Side-chain changes in a minibinder against a DRBM domain-containing protein

The target, a DRBM domain-containing protein or possibly one domain of it: MSRPTVVTVTETPRNPGSYEVNVERDGKMVVGRARAGSDPGAAAAKAMQMAMEWGSPNYVILGSNKVLAFIPEQLRVKM

The starting design, a helical minibinder of 74 residues: MSEKERKKALALAQFKIYLKVAKEQGKSTSEGIAQAIEIAREWSPELAEIYEEMGKRKPEKLEDIEEIYEEIMR

The predicted pose of the binder on its target:
Amino acid sequence: MSRPTVVTVTETPRNPGSYEVNVERDGKMVVGRARAGSDPGAAAAKAMQMAMEWGSPNYVILGSNKVLAFIPEQLRVKM
Amino acid sequence: MSEKERKKALALAQFKIYLKVAKEQGKSTSEGIAQAIEIAREWSPELAEIYEEMGKRKPEKLEDIEEIYEEIMR
């Protein structure tokens, strides 16, 4: 119960301008490099979906500032 | 924030994002709602059903979205 699920949304290294989402839970990658498109708003929506699916009991959403700007601050972290 | 309140806030934030993206693409509100439903179907059938019900109410403004959600979820 001590470590939150980490949802990370970043630009794909090989395709700049495209985003991917990674989800790590208990030190293990449970979702690896899920494609999130090229629109930072759409990528934010996907990151929030991952937090809803994997983020119980706790999560944090990290990543590109362009994407995080679409996510209300109080929803980026659940303690 | 309760679990119920968090789920509501996340669902509303996602819906509003898809409407804003559609508006930036030059689409109407109705077209944006249809797009949000289509996208939601790809990753959450339960959420898509909620969005379908919200779309039947023909929201004209983002301000209407929260009220409509509450009506559907009561």

The site on the target was mostly helical. One stretch supplied the small residues Gly41, Ala42, Ala44 and Ala45, followed by Met48, Gln49, Met52 and Glu53, while another supplied Phe70, Gln74 and Leu75. Tyr59 lay on a strand, and Asp39, Pro72, Val77 and Lys78 lay in loops. All structures and outcomes described here were computed, and none was measured.

1. Tyr18Gln and Val21Tyr, made together in the binder's first helix, were predicted to impair binding. Neither the starting design nor this variant could be placed reliably on the target, so there were no contacts to explain the difference. The starting design remained the best design so far.

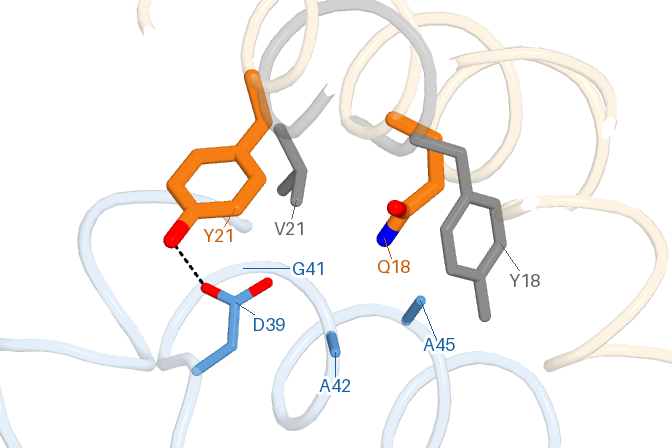
Val21Tyr and Tyr18Gln near target Asp39, Gly41, Ala42 and Ala45, with old side chains in gray, new ones in orange and target residues in blue. In every panel, a dashed line is a polar contact in that particular model; the text counts only contacts that most of the models share.

2. Val21Ile gave a large predicted gain. The binder now took up a well-defined position, with its Ile21 resting against target Asp39 and Ala42. Isoleucine keeps the branched, nonpolar character of valine and adds one carbon, which probably let it reach this end of the site. The mutation was carried forward.

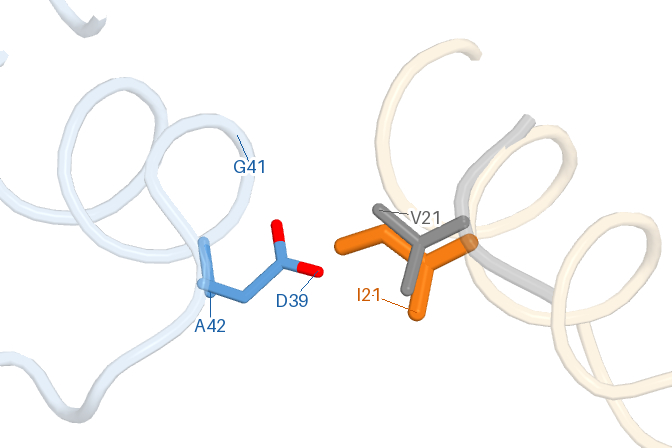
Val21Ile beside target Asp39, Gly41 and Ala42.

3. Leu10Lys with Ile17Pro, both in the first helix, made a far poorer predicted binder. In the best design so far, Leu10 lay against target Met48, Met52 and Leu75, and Ile17 covered target Gly41 and Ala45. The variant had no dependable placement. Lysine brings a charge to a greasy patch and proline disrupts helical hydrogen bonding, so either could have been responsible.

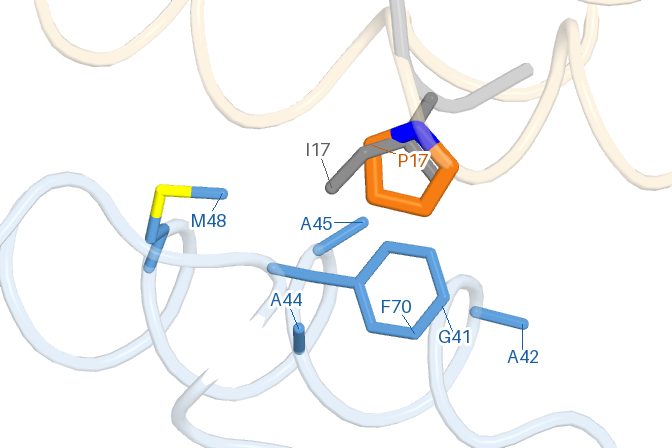
Ile17Pro overlaid on the earlier design's pose, near target Gly41, Ala45 and Phe70.

4. Trp43Leu, in the second helix, was expected to hurt binding. The tryptophan had spread across target Lys46, Gln49 and Met50, whereas leucine reached only Gln49. Farther away, binder Arg6 lost its hydrogen bond to the backbone of target Val77. The broad indole ring seemed to cover this surface in a way that a smaller side chain could not.

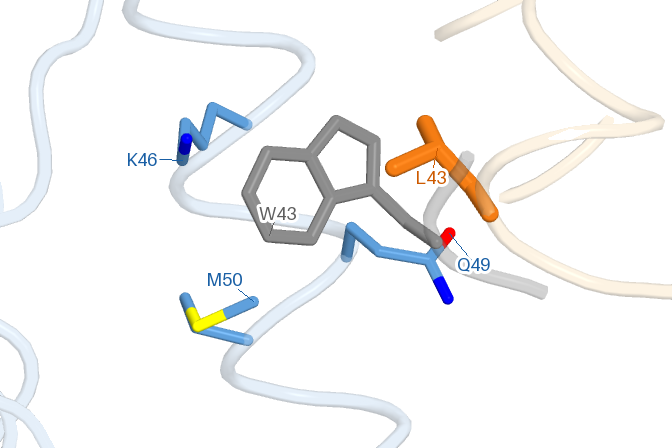
Trp43Leu with target Lys46, Gln49 and Met50.

5. Ile17Val had a negative predicted effect. Valine kept the contact with target Gly41 but gave up Ala45, and binder Met1 no longer met target Leu75. Glycine and alanine project very little from a helix, so the binder probably had to supply the reach, and even one carbon mattered.

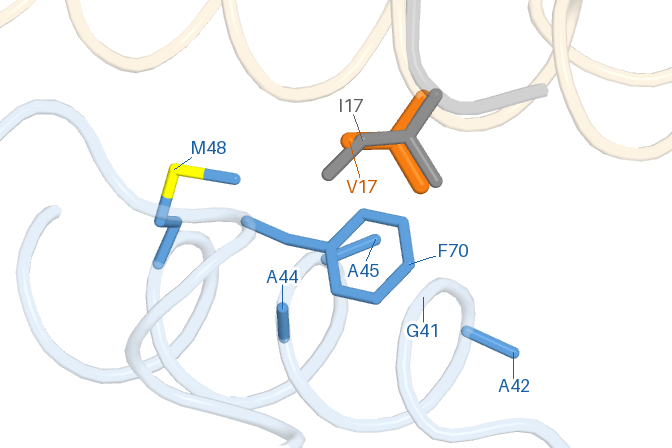
Ile17Val facing target Gly41, Ala44, Ala45 and Phe70.

6. Leu10Lys, this time alone, produced a large predicted loss. Without the leucine against target Met48, Met52 and Leu75, the binder had no settled position. The likely cause was the cost of burying a charge among nonpolar side chains. The lysine was thus enough for a loss like that of trial 3, which left the proline's own effect unknown.

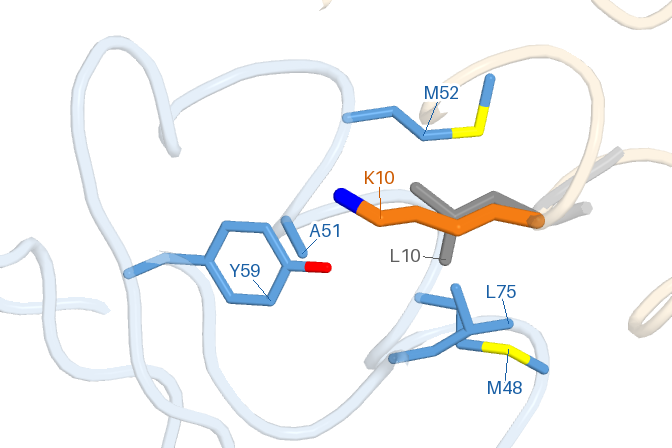
Leu10Lys superimposed on the earlier design's pose, among target Met48, Met52 and Leu75.

7. Gln14Glu, in the first helix, was predicted to impair binding severely. The glutamine had sat against target Ala45, Met48 and Gln49, and with glutamate the arrangement of the complex became uncertain. The two side chains are almost identical in shape, which pointed to the negative charge as the problem in this central part of the interface.

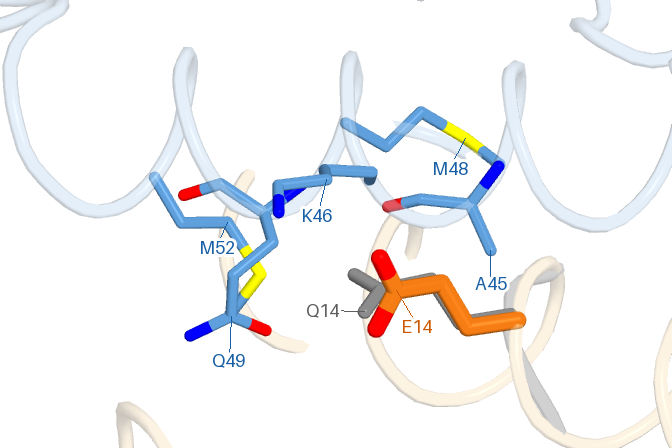
Gln14Glu laid onto the earlier design's pose, by target Ala45, Met48 and Gln49.

8. Tyr18Gln combined with Trp43Tyr had a strongly negative predicted effect. Binder Tyr18 had leaned on target Ala45, which glutamine only grazed. Tyrosine at position 43 kept target Gln49 and formed a hydrogen bond to Lys46, but lacked the tryptophan's packing against Lys46 and Met50. The new bond apparently did not make up for the reduced packing, although the two mutations' shares could not be separated.

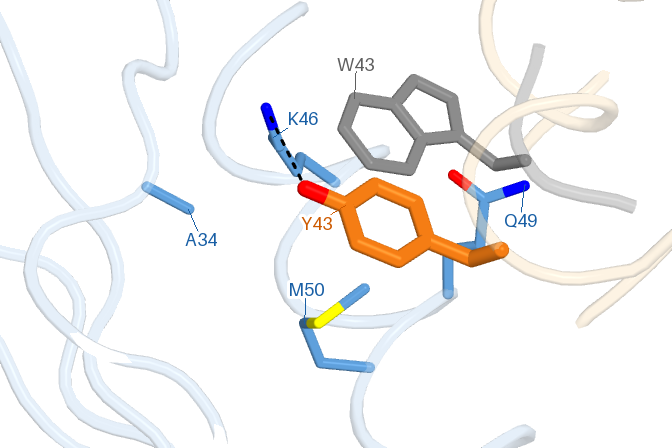
Trp43Tyr alongside target Lys46, Gln49 and Met50.

9. Gln14Met with Leu47Ile, the latter in the third helix, made a far better predicted binder. Methionine retained the contacts with target Ala45, Met48 and Gln49 and added Met52, while binder residue 47 moved from target Gln49 to Met52. Binder Trp43 exchanged target Lys46 for Met52 and Glu53, and binder Ala13 met target Pro72. Closer nonpolar packing around target Met52 was a plausible explanation, but neither mutation was tested alone. Both joined Val21Ile in the best design so far.

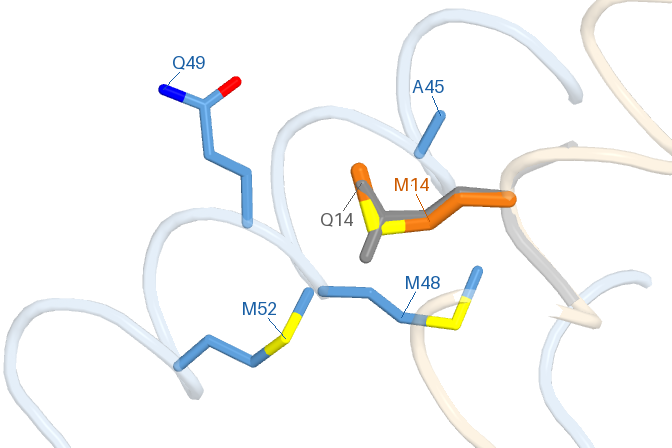
Gln14Met with target Ala45, Met48, Gln49 and Met52.

10. Leu10Asp together with Ile17Val was expected to hurt binding greatly. Leu10 had contacted target Met48, Met52 and Leu75, and Ile17 had contacted target Gly41, Ala45 and Phe70. No trustworthy complex emerged for the variant. Aspartate probably suited the nonpolar patch as poorly as lysine had, though the valine, already unfavorable in trial 5, may have contributed.

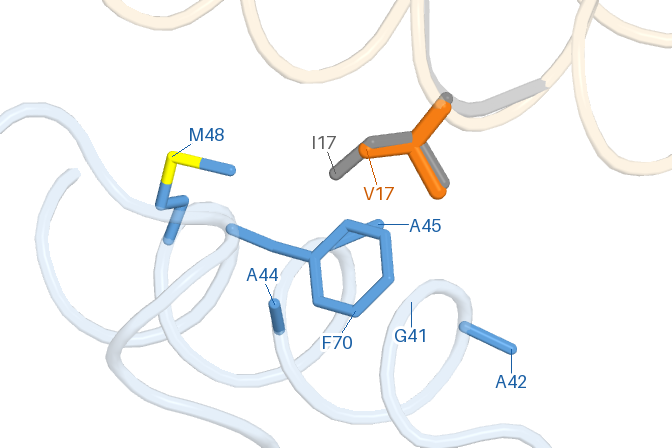
Ile17Val overlaid on the earlier design's pose, opposite target Gly41, Ala45 and Phe70.

11. Arg6Tyr and Met14Leu, both in the first helix, led to a predicted loss. Arginine had formed hydrogen bonds to target Tyr59 and the backbone of Gln74 and Val77. Tyrosine kept the contacts with target Tyr59 and Lys78 and added packing against Met52 and Leu75, but lacked the backbone bonds. Leucine at position 14 missed target Met52. Binder Met1 and Leu10 also lost target Leu75, and binder Tyr18 traded packing against target Ala45 for a hydrogen bond to Gln49. The missing backbone bonds may have mattered, but the loss could not be assigned to one mutation.

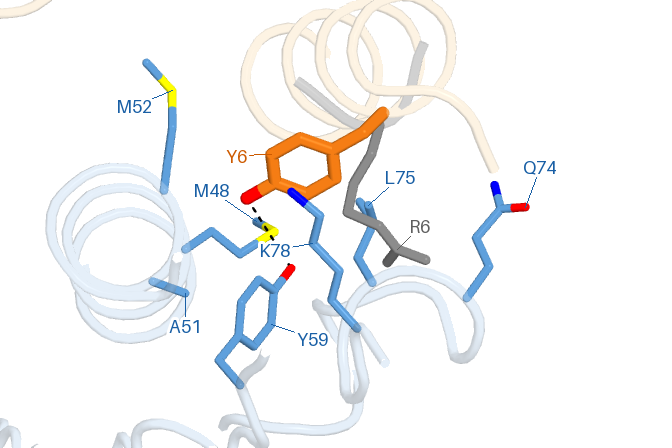
Arg6Tyr among target Met52, Tyr59, Gln74, Leu75 and Lys78.

12. Glu3Leu, near the start of the first helix, was predicted to impair binding sharply. The glutamate had formed a salt bridge with target Lys78, and the leucine variant could not be positioned with any certainty. Leucine offers no partner for a positive charge, which suggested that this end of the site relied on charge pairing.

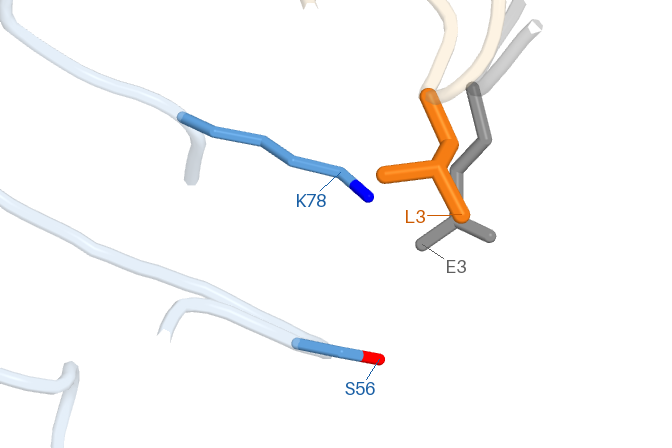
Glu3Leu superimposed on the earlier design's pose, near target Ser56 and Lys78.

13. Glu3Gln gave a poorer predicted binder. The salt bridge to target Lys78 dwindled to a glancing contact, and binder Met1 lost target Gln74. Glutamine preserves the size and polarity of glutamate, perhaps explaining why it cost less than leucine, but the charge itself appeared to count.

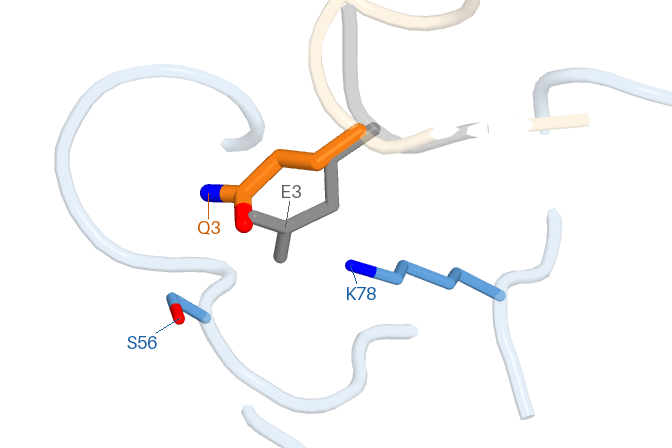
Glu3Gln next to target Ser56 and Lys78.

14. Leu10Gly brought a large predicted loss. With no side chain to fill the space between target Met48, Met52 and Leu75, the binder again lacked a reliable placement. Since glycine is uncharged, buried charge could not account for every loss at position 10. The missing leucine packing was the common factor, and glycine may also have loosened the helix.

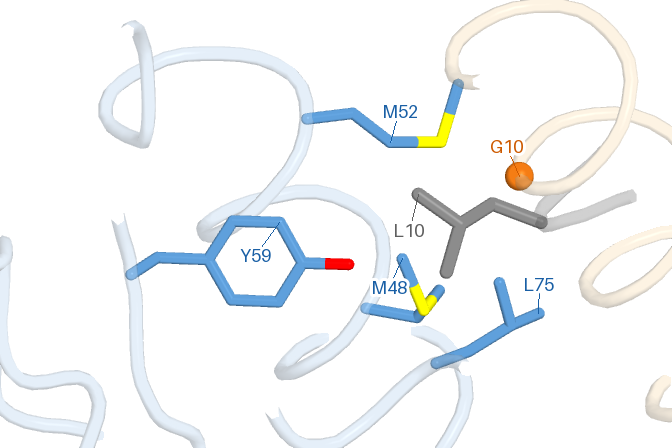
Leu10Gly with target Met48, Met52, Tyr59 and Leu75.

15. Met14Glu with Ile65Phe had a strongly negative predicted effect. Methionine had lain against target Ala45, Met48, Gln49 and Met52, whereas Ile65, in the binder's fourth helix, had made no consistent contact with the target. The variant's position was unresolved. Trial 7 made glutamate the likelier cause, although an effect of phenylalanine on the binder's fold could not be excluded.

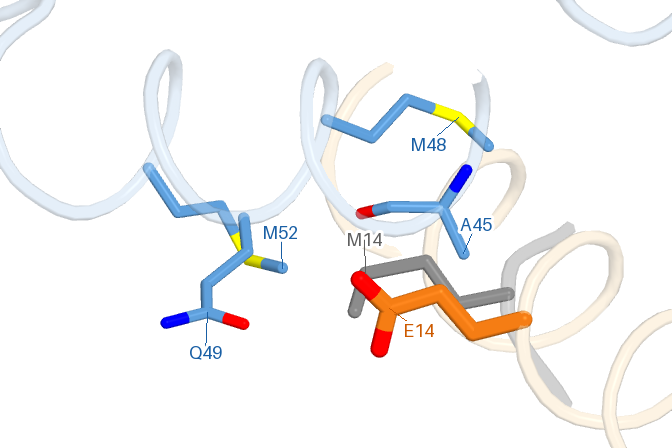
Met14Glu laid onto the earlier design's pose, by target Ala45, Met48, Gln49 and Met52.

16. Ala11Ile, in the first helix, was predicted to improve binding. Like the alanine before it, isoleucine only brushed target Met52, and binder Met14 lost its own contact with that residue. The contacts therefore did not explain the gain. The mutation was kept.

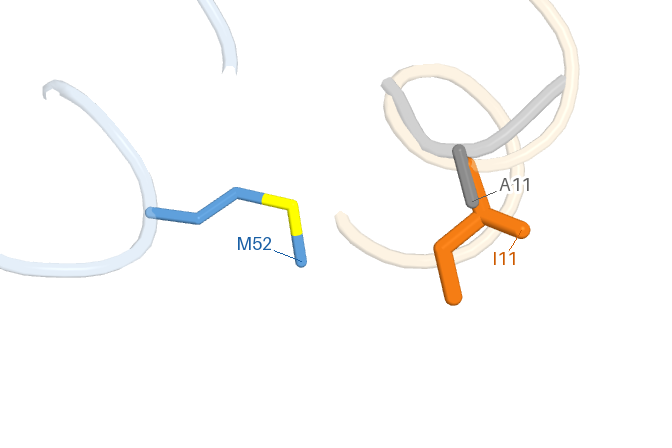
Ala11Ile beside target Met52.

The best design overall came from trial 16 and carried Ala11Ile, Gln14Met, Val21Ile and Leu47Ile. It was a far better predicted binder than the starting design, and its interface was modelled with confidence.

Its sequence: MSEKERKKALILAMFKIYLKIAKEQGKSTSEGIAQAIEIAREWSPEIAEIYEEMGKRKPEKLEDIEEIYEEIMR

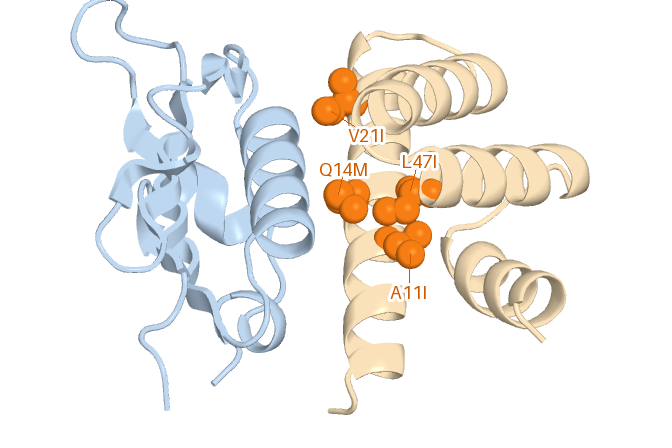
The whole final complex, with the target in pale blue, the binder in pale orange and the side chains that differ from the start as orange spheres.

Against this target, the predictions favored a binder whose first helix laid a nonpolar face along the site. Leucine at position 10 covered target Met48, Met52 and Leu75. Isoleucine was preferred over valine both at position 17, against target Gly41, Ala45 and Phe70, and at position 21, against target Asp39 and Ala42. Methionine at 14 and isoleucine at 47 were favored as a pair, and isoleucine at 11 was favored for no evident structural reason.

At one end of that face, the predictions favored charged side chains: glutamate at binder position 3 to pair with target Lys78 and, on less direct evidence, arginine at 6 to bond with target Tyr59 and the nearby backbone. On the flank they favored a broad tryptophan at binder position 43. Binder Tyr18 also stayed, though it was only ever changed alongside another residue.

The changes to avoid, according to the predictions, were a charged residue or glycine at binder position 10, glutamate at 14, loss of the negative charge at 3, and smaller side chains at 17, 21 or 43. Proline within the first helix was suspect on chemical grounds, but was never tested alone.